# Substitutions in a nanobody against a YlxR family protein

The target is a YlxR family protein from Gleimia hominis.

Target sequence: MSPVYTDRNVPVRTCVGCRRRKPASDMVRYVWDASAQTVVLDSARKRPGRGAWMCDDPKCQQRAERTRAFNRAFRL

Starting nanobody, numbered sequentially along the chain: DVQLQESGGGLVQAGGSLRLSCAASGSISRFPTMGWWRQAPGKEREFVARITSEGSTKLADSVKGRFTISIDSAENTLALQMNRLKPEDTAVYYCFAFDVTMYWGQGTQVTVSS

Backbone model:
Amino acid sequence: MSPVYTDRNVPVRTCVGCRRRKPASDMVRYVWDASAQTVVLDSARKRPGRGAWMCDDPKCQQRAERTRAFNRAFRL
Amino acid sequence: DVQLQESGGGLVQAGGSLRLSCAASGSISRFPTMGWWRQAPGKEREFVARITSEGSTKLADSVKGRFTISIDSAENTLALQMNRLKPEDTAVYYCFAFDVTMYWGQGTQVTVSS
């Protein structure tokens, strides 16, 4: 076993589009920016605030739109 | 609210090129993701391309190498350059912008004749 490389525990998150649980490394983080009243990308995963995660997959984006997933995630 | 308006569609011969533009009523830079979907007659709407506010692009396999997506911040427009067009590219092309909500344009018809 290579604990330095293979046993790093990558957080698991639920994609707001497809609702599957996946490693966060496979997804894009979005954060609500209250001052700008908009969602921003957080590709560096360092922005403070409530985050939502979604696969970088057009089908997940389509599902998220259909279900208003970001509105729910950000309580809008 | 956000209004998106596509332009640049039309009739073109196979092998030709078209450039689609999408103008937004508000600042285009506020959207984490913008892009294009298309719908051919009798088919479901399908993904074409998207660009992120950080400049990352993704294109559908069927258009890779032929289409280029870009943002012109000075003009506040999103563009889709379509080269080496094929009859199967015939569709209504919709601009979209995403933040919390998906915003869609009205669509512009692209017709590629053989």

Every structure and outcome here comes from computer prediction, not laboratory measurement.

## F96G

What happens when binder F96, in CDR3, becomes glycine?

Result: The variant underperforms the starting design in silico. Neither is placed reliably on the target, so contacts cannot explain why. The start remains the working design.

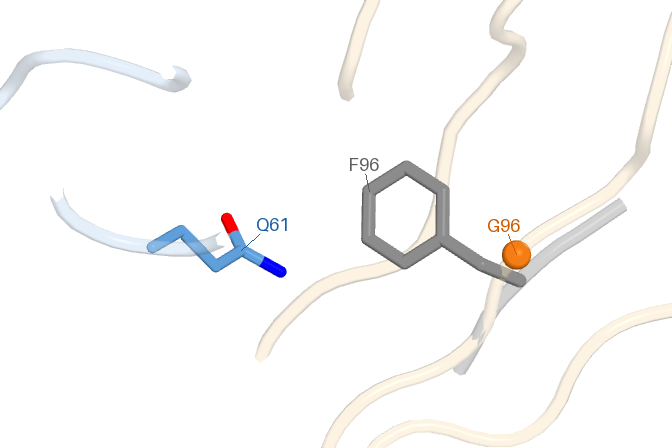
F96G near target Q61, with the old side chain in gray, the new residue in orange and the target in blue. The close-ups each come from a single predicted structure, whose polar contacts are dashed; the discussion ignores those that don't recur across predictions.

## P32I

How does isoleucine compare with proline at binder position 32, in CDR1?

Result: P32I is predicted to be damaging and is dropped. The binding geometry is still too uncertain to interpret.

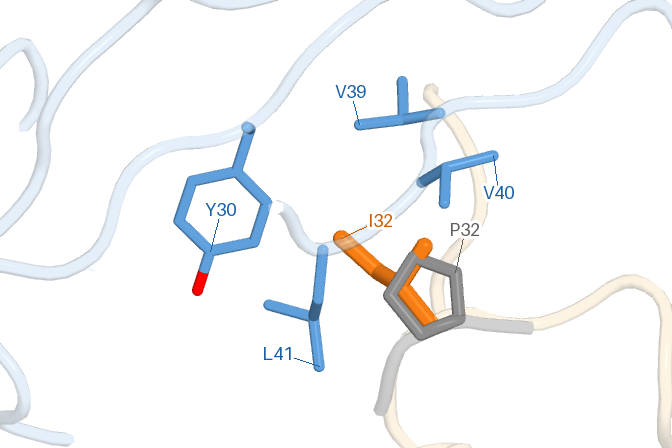
P32I with target Y30, V39, V40 and L41.

## P32Y and M102E

What about tyrosine there, together with glutamate at CDR3 position 102?

Result: Predicted affinity is lower, so neither stays. With no dependable model of the complex, the cause is unclear.

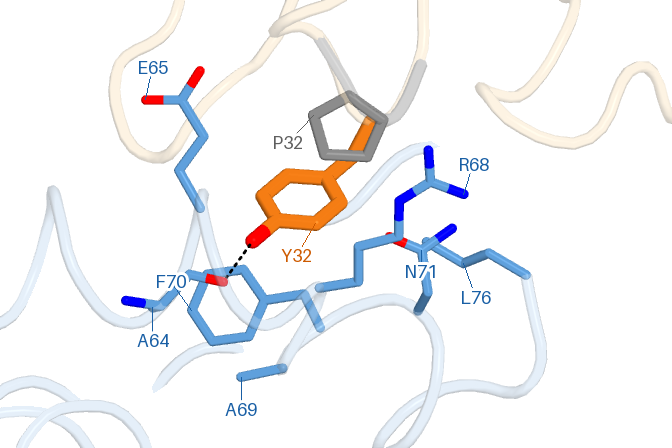
P32Y near target E65, F70 and N71, with the old binder overlaid on the new pose.

## V100Y

What does swapping valine for tyrosine do at binder position 100, in CDR3?

Result: V100Y is predicted to be advantageous and enters the working design. The nanobody now adopts a credible pose, with Y100 against target W32, V39 and L76. An aromatic ring plausibly helps anchor the loop on this hydrophobic patch.

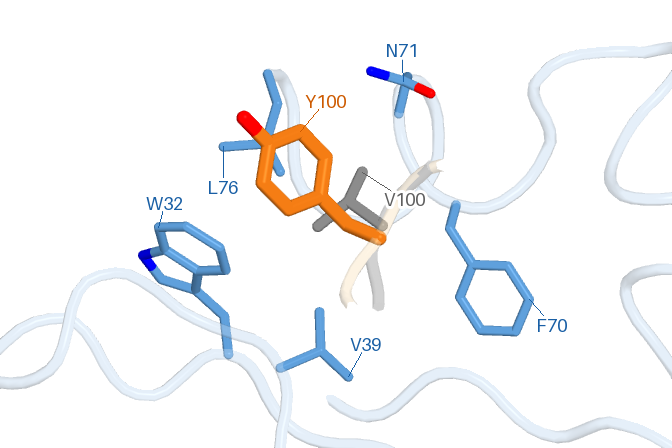
V100Y with target W32, V39, F70, N71 and L76.

## R30H and P32L

How does the working design respond to histidine and leucine in CDR1?

Result: The pair is computed to be highly unfavorable and is discarded. Beforehand, binder R30 only grazes target Q37, T38 and V39, while binder P32 rests on target V39 and L41. Afterward, the pose is unreliable. Proline's rigidity may matter, but neither substitution is tested alone.

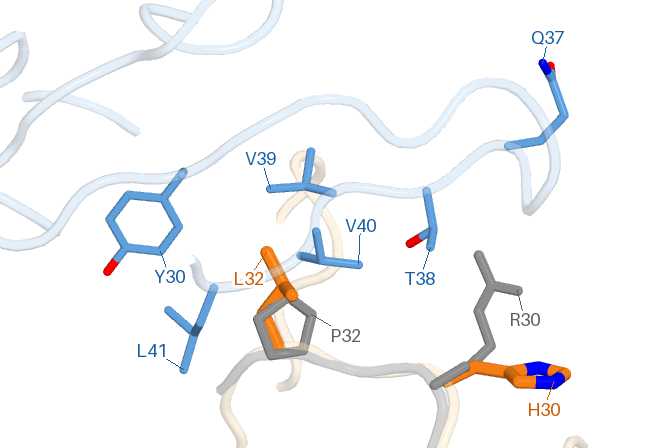
R30H and P32L overlaid on the earlier pose, near target Q37, T38, V39 and L41.

## Y100D

What if binder Y100 becomes aspartate?

Result: This variant is expected to be a much weaker binder, so tyrosine stays. The ring's packing on target W32, V39 and L76 gives way to an uncertain pose, probably because burying a charge among hydrophobic side chains is costly.

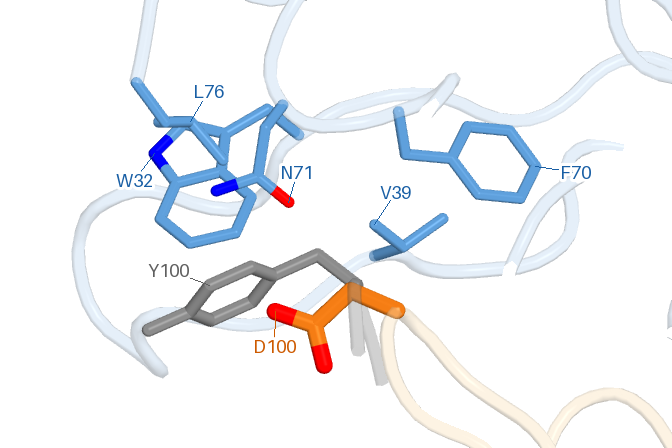
Y100D with target W32, V39, F70, N71 and L76.

## F98W

How does a larger aromatic side chain fare at binder position 98, in CDR3?

Result: F98W outperforms the working design in silico and is carried forward. Tryptophan keeps phenylalanine's contacts with target Y30 and F70 and also reaches V39, while binder Y100 picks up target N71. The broader ring probably covers this nonpolar surface more fully.

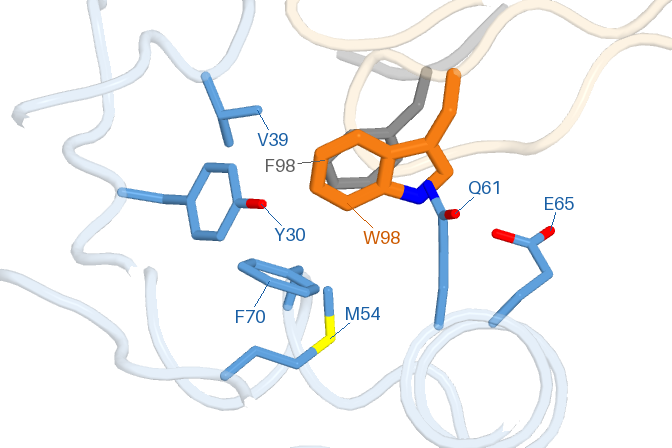
F98W with target Y30, V39, Q61 and F70.

## R50P and T101E

What follows from proline at binder position 50, in CDR2, plus glutamate at 101, in CDR3?

Result: Predicted affinity is far lower, and both are rejected. In the working design, R50 forms a salt bridge with target D56, and binder T101 brushes target E65. The variant cannot be placed reliably. Proline removes the positive charge and may distort the backbone, while glutamate may repel target E65; either could be responsible.

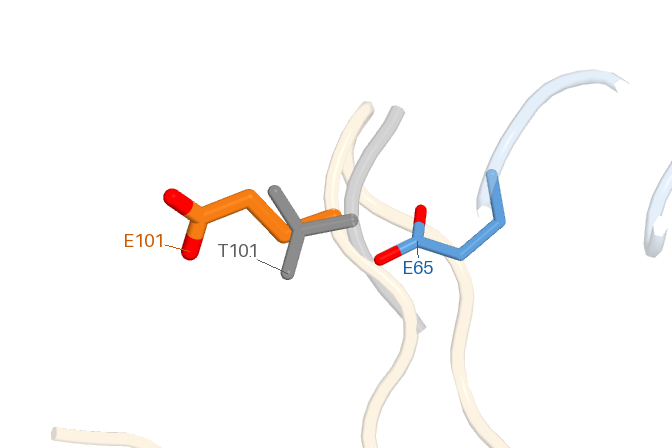
T101E overlaid on the earlier pose, beside target E65.

## P32R and W98Q

What happens when binder P32 and W98 both become polar?

Result: The combination is predicted to be severely damaging and is set aside. Proline had rested on target V39, and tryptophan on target Y30, V39 and F70; now no trustworthy pose remains. Flexible polar side chains likely suit this surface poorly, though their separate effects are unknown.

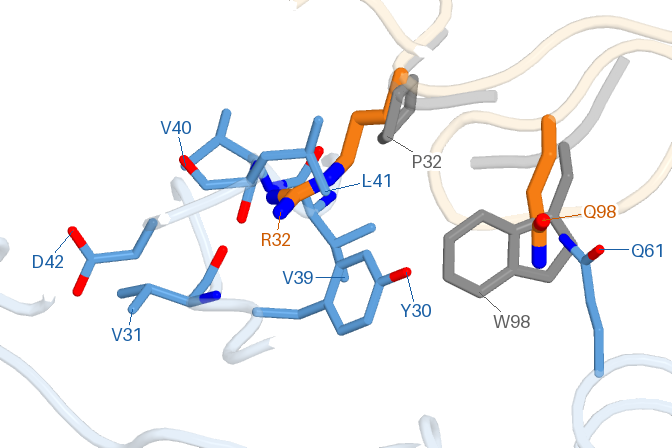
P32R and W98Q overlaid on the earlier pose, near target Y30, V39, L41 and Q61.

## T52R and E54D

In CDR2, how does arginine at 52 combine with a shorter acid at 54?

Result: The pair is computed to be favorable and joins the working design. Both positions lie against target L41 before and after, and binder P32 gains contact with target Y30. Two hydrogen bonds disappear, from binder position 54 to target S43 and from binder K58 to the backbone of target D56. These contacts do not clearly explain the gain.

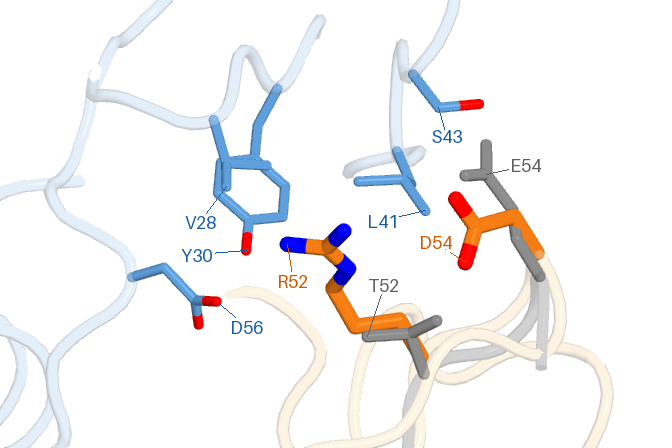
T52R and E54D with target V28, Y30, L41, S43 and D56.

## R50H and Y100V

What if binder R50 becomes histidine while position 100 returns to valine?

Result: This variant is expected to be a stronger binder and becomes the working design. Histidine replaces the salt bridge to target D56 with a hydrogen bond, and binder K58 now leans on that aspartate. Valine keeps tyrosine's contacts with target V39, F70 and L76, gives up W32 and N71, and adds F74.

Neither substitution can take sole credit. Since tyrosine outperformed valine in silico earlier, either the preference depends on the surrounding residues or histidine outweighs a cost of reverting.

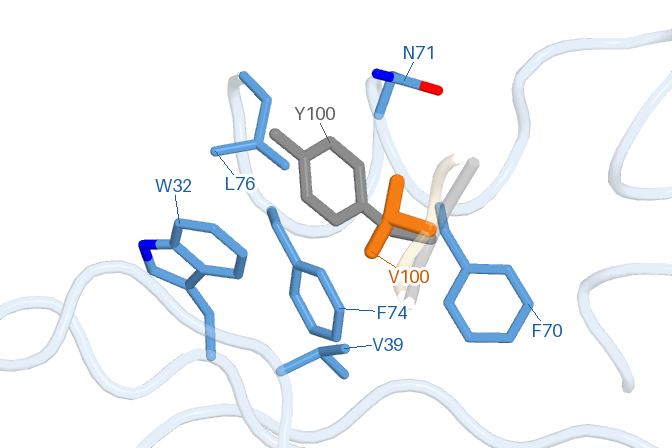
Y100V with target W32, V39, F70, N71, F74 and L76.

## D54A

What does trimming binder D54 to alanine do?

Result: Predicted affinity is much lower, so aspartate stays. In the current working design, D54 sits against target L41 and S43, and the hydrogen bond to S43 is back. Alanine scarcely reaches either residue, and its methyl group cannot make that bond.

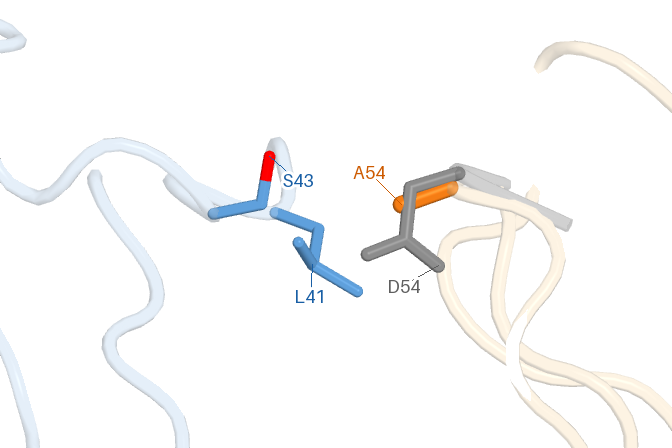
D54A with target L41 and S43.

## D54E

How does the original glutamate compare at this position?

Result: D54E underperforms in silico and is not kept. Glutamate preserves the charge and the contacts with target L41 and S43 but loses the hydrogen bond. It made that bond in an earlier design, so its extra length may be awkward only in these surroundings.

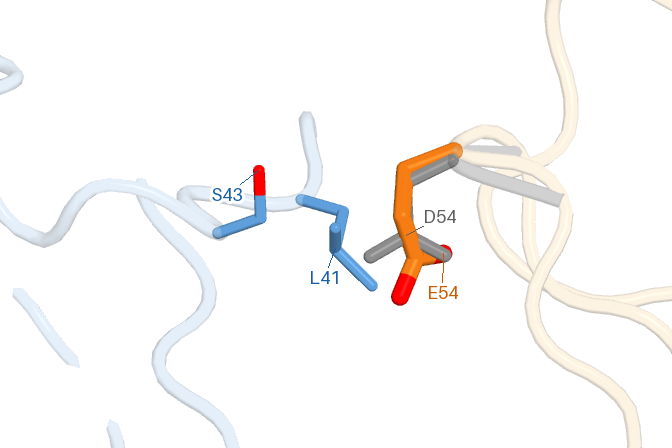
D54E with target L41 and S43.

## D54M

What about methionine in place of binder D54?

Result: The substitution is computed to be strongly unfavorable, and aspartate remains. Despite its length, methionine only skims target L41 and S43, and the hydrogen bond is gone. Together, the three single substitutions suggest that this site favors a compact polar group fitted against the serine.

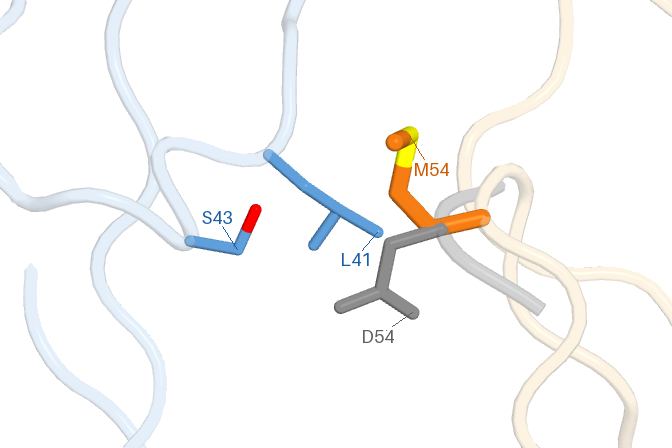
D54M with target L41 and S43.

## D99S

What changes when binder D99, in CDR3, becomes serine?

Result: D99S is predicted to be tolerated, leaving the outcome about the same, and is not adopted. Aspartate hardly meets target V39, whereas serine hydrogen-bonds to its backbone and to target T38. Binder W98 gains contact with target V39, but binder V100 loses target F74. These changes may cancel.

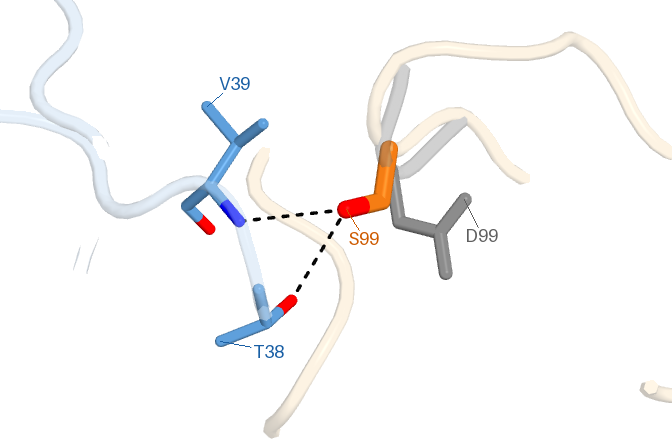
D99S with target T38 and V39.

## W98V and V100Q

How does CDR3 fare with valine at 98 and glutamine at 100?

Result: The variant underperforms by a wide margin in silico and is discarded. Position 98 loses target Y30 and F70, keeping only Q61. Position 100 loses target V39, F70 and F74, keeping L76 and adding W32. Binder W37, R52 and K58 also lose their packing on target P58, V28 and D56, respectively, suggesting that the CDR3 pair steadies the wider interface.

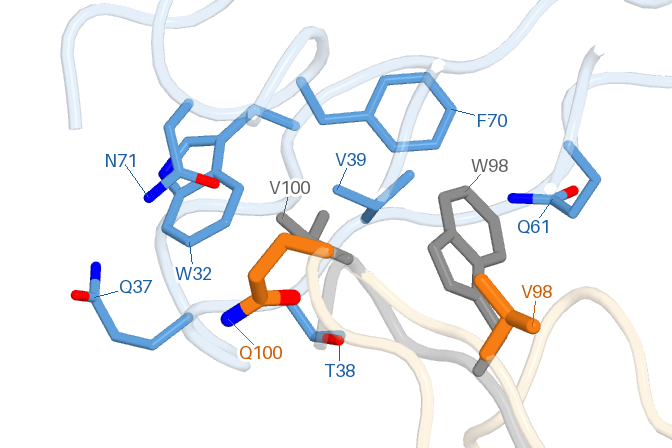
W98V and V100Q with target W32, V39, Q61 and F70.

## S53R and D54T

What do arginine at 53 and threonine at 54 do in CDR2?

Result: Predicted affinity is far lower, and the working design stands. Serine only brushes target L41, and arginine makes similarly glancing contact with target V39, V40 and L41. Threonine loses aspartate's close fit on target L41 and S43, along with the hydrogen bond. Binder P32 trades target Y30 for L41, while binder R52 and K58 lose their packing on target V28 and D56. The outcome echoes the other D54 replacements, though arginine may contribute.

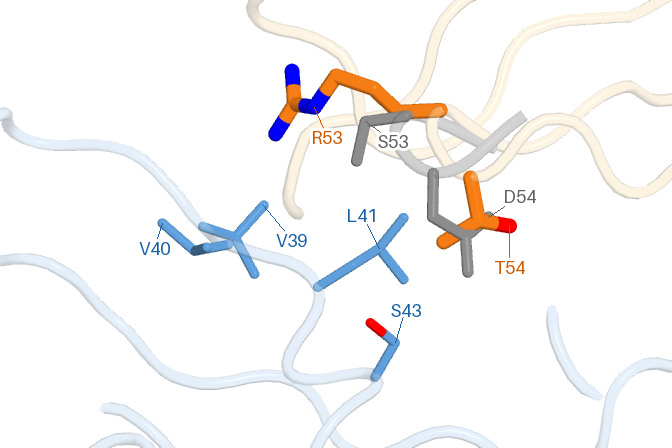
S53R and D54T with target V39, V40, L41 and S43.

## The final design: R50H, T52R, E54D and F98W

The best design carries these four substitutions, with position 100 back at its original valine. It far outperforms the start in silico, and its interface is predicted with confidence.

Final sequence: DVQLQESGGGLVQAGGSLRLSCAASGSISRFPTMGWWRQAPGKEREFVAHIRSDGSTKLADSVKGRFTISIDSAENTLALQMNRLKPEDTAVYYCFAWDVTMYWGQGTQVTVSS

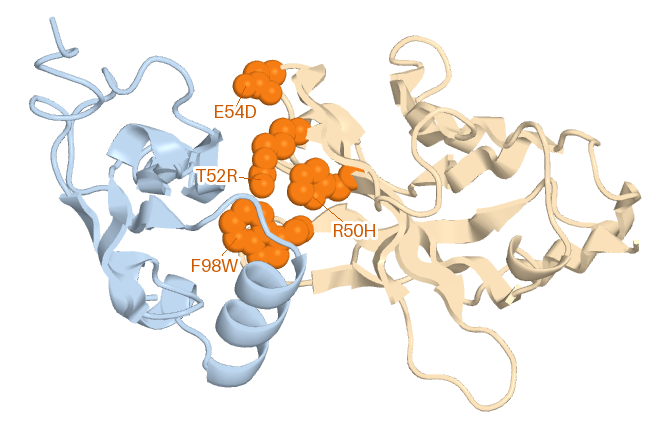
The final complex, with the target in pale blue, the binder in pale orange and side chains that differ from the start as orange spheres.

## What this target wants from a binder

The predictions favor hydrophobic anchors in CDR3: a large aromatic at 98, where tryptophan meets target Y30, Q61 and F70, and a largely nonpolar residue at 100, where valine meets target V39, F70, F74 and L76. In CDR1, they favor keeping P32 against target Y30 and V39.

In CDR2, they favor a polar network. Binder H50 hydrogen-bonds to target D56. Binder R52 forms a salt bridge with that aspartate, hydrogen-bonds to target Y30 and lies against target V28 and L41. Aspartate at 54, bonded to target S43, is the best-supported choice in this loop.

Further packing comes from binder W37, F47 and K58 around target P58, and from binder M102 on target Q61 and E65, though none is varied alone.

The predictions argue against replacing binder D54 or putting an acid at 100. Paired substitutions also caution, less directly, against losing the ring at 98 or placing proline at 50.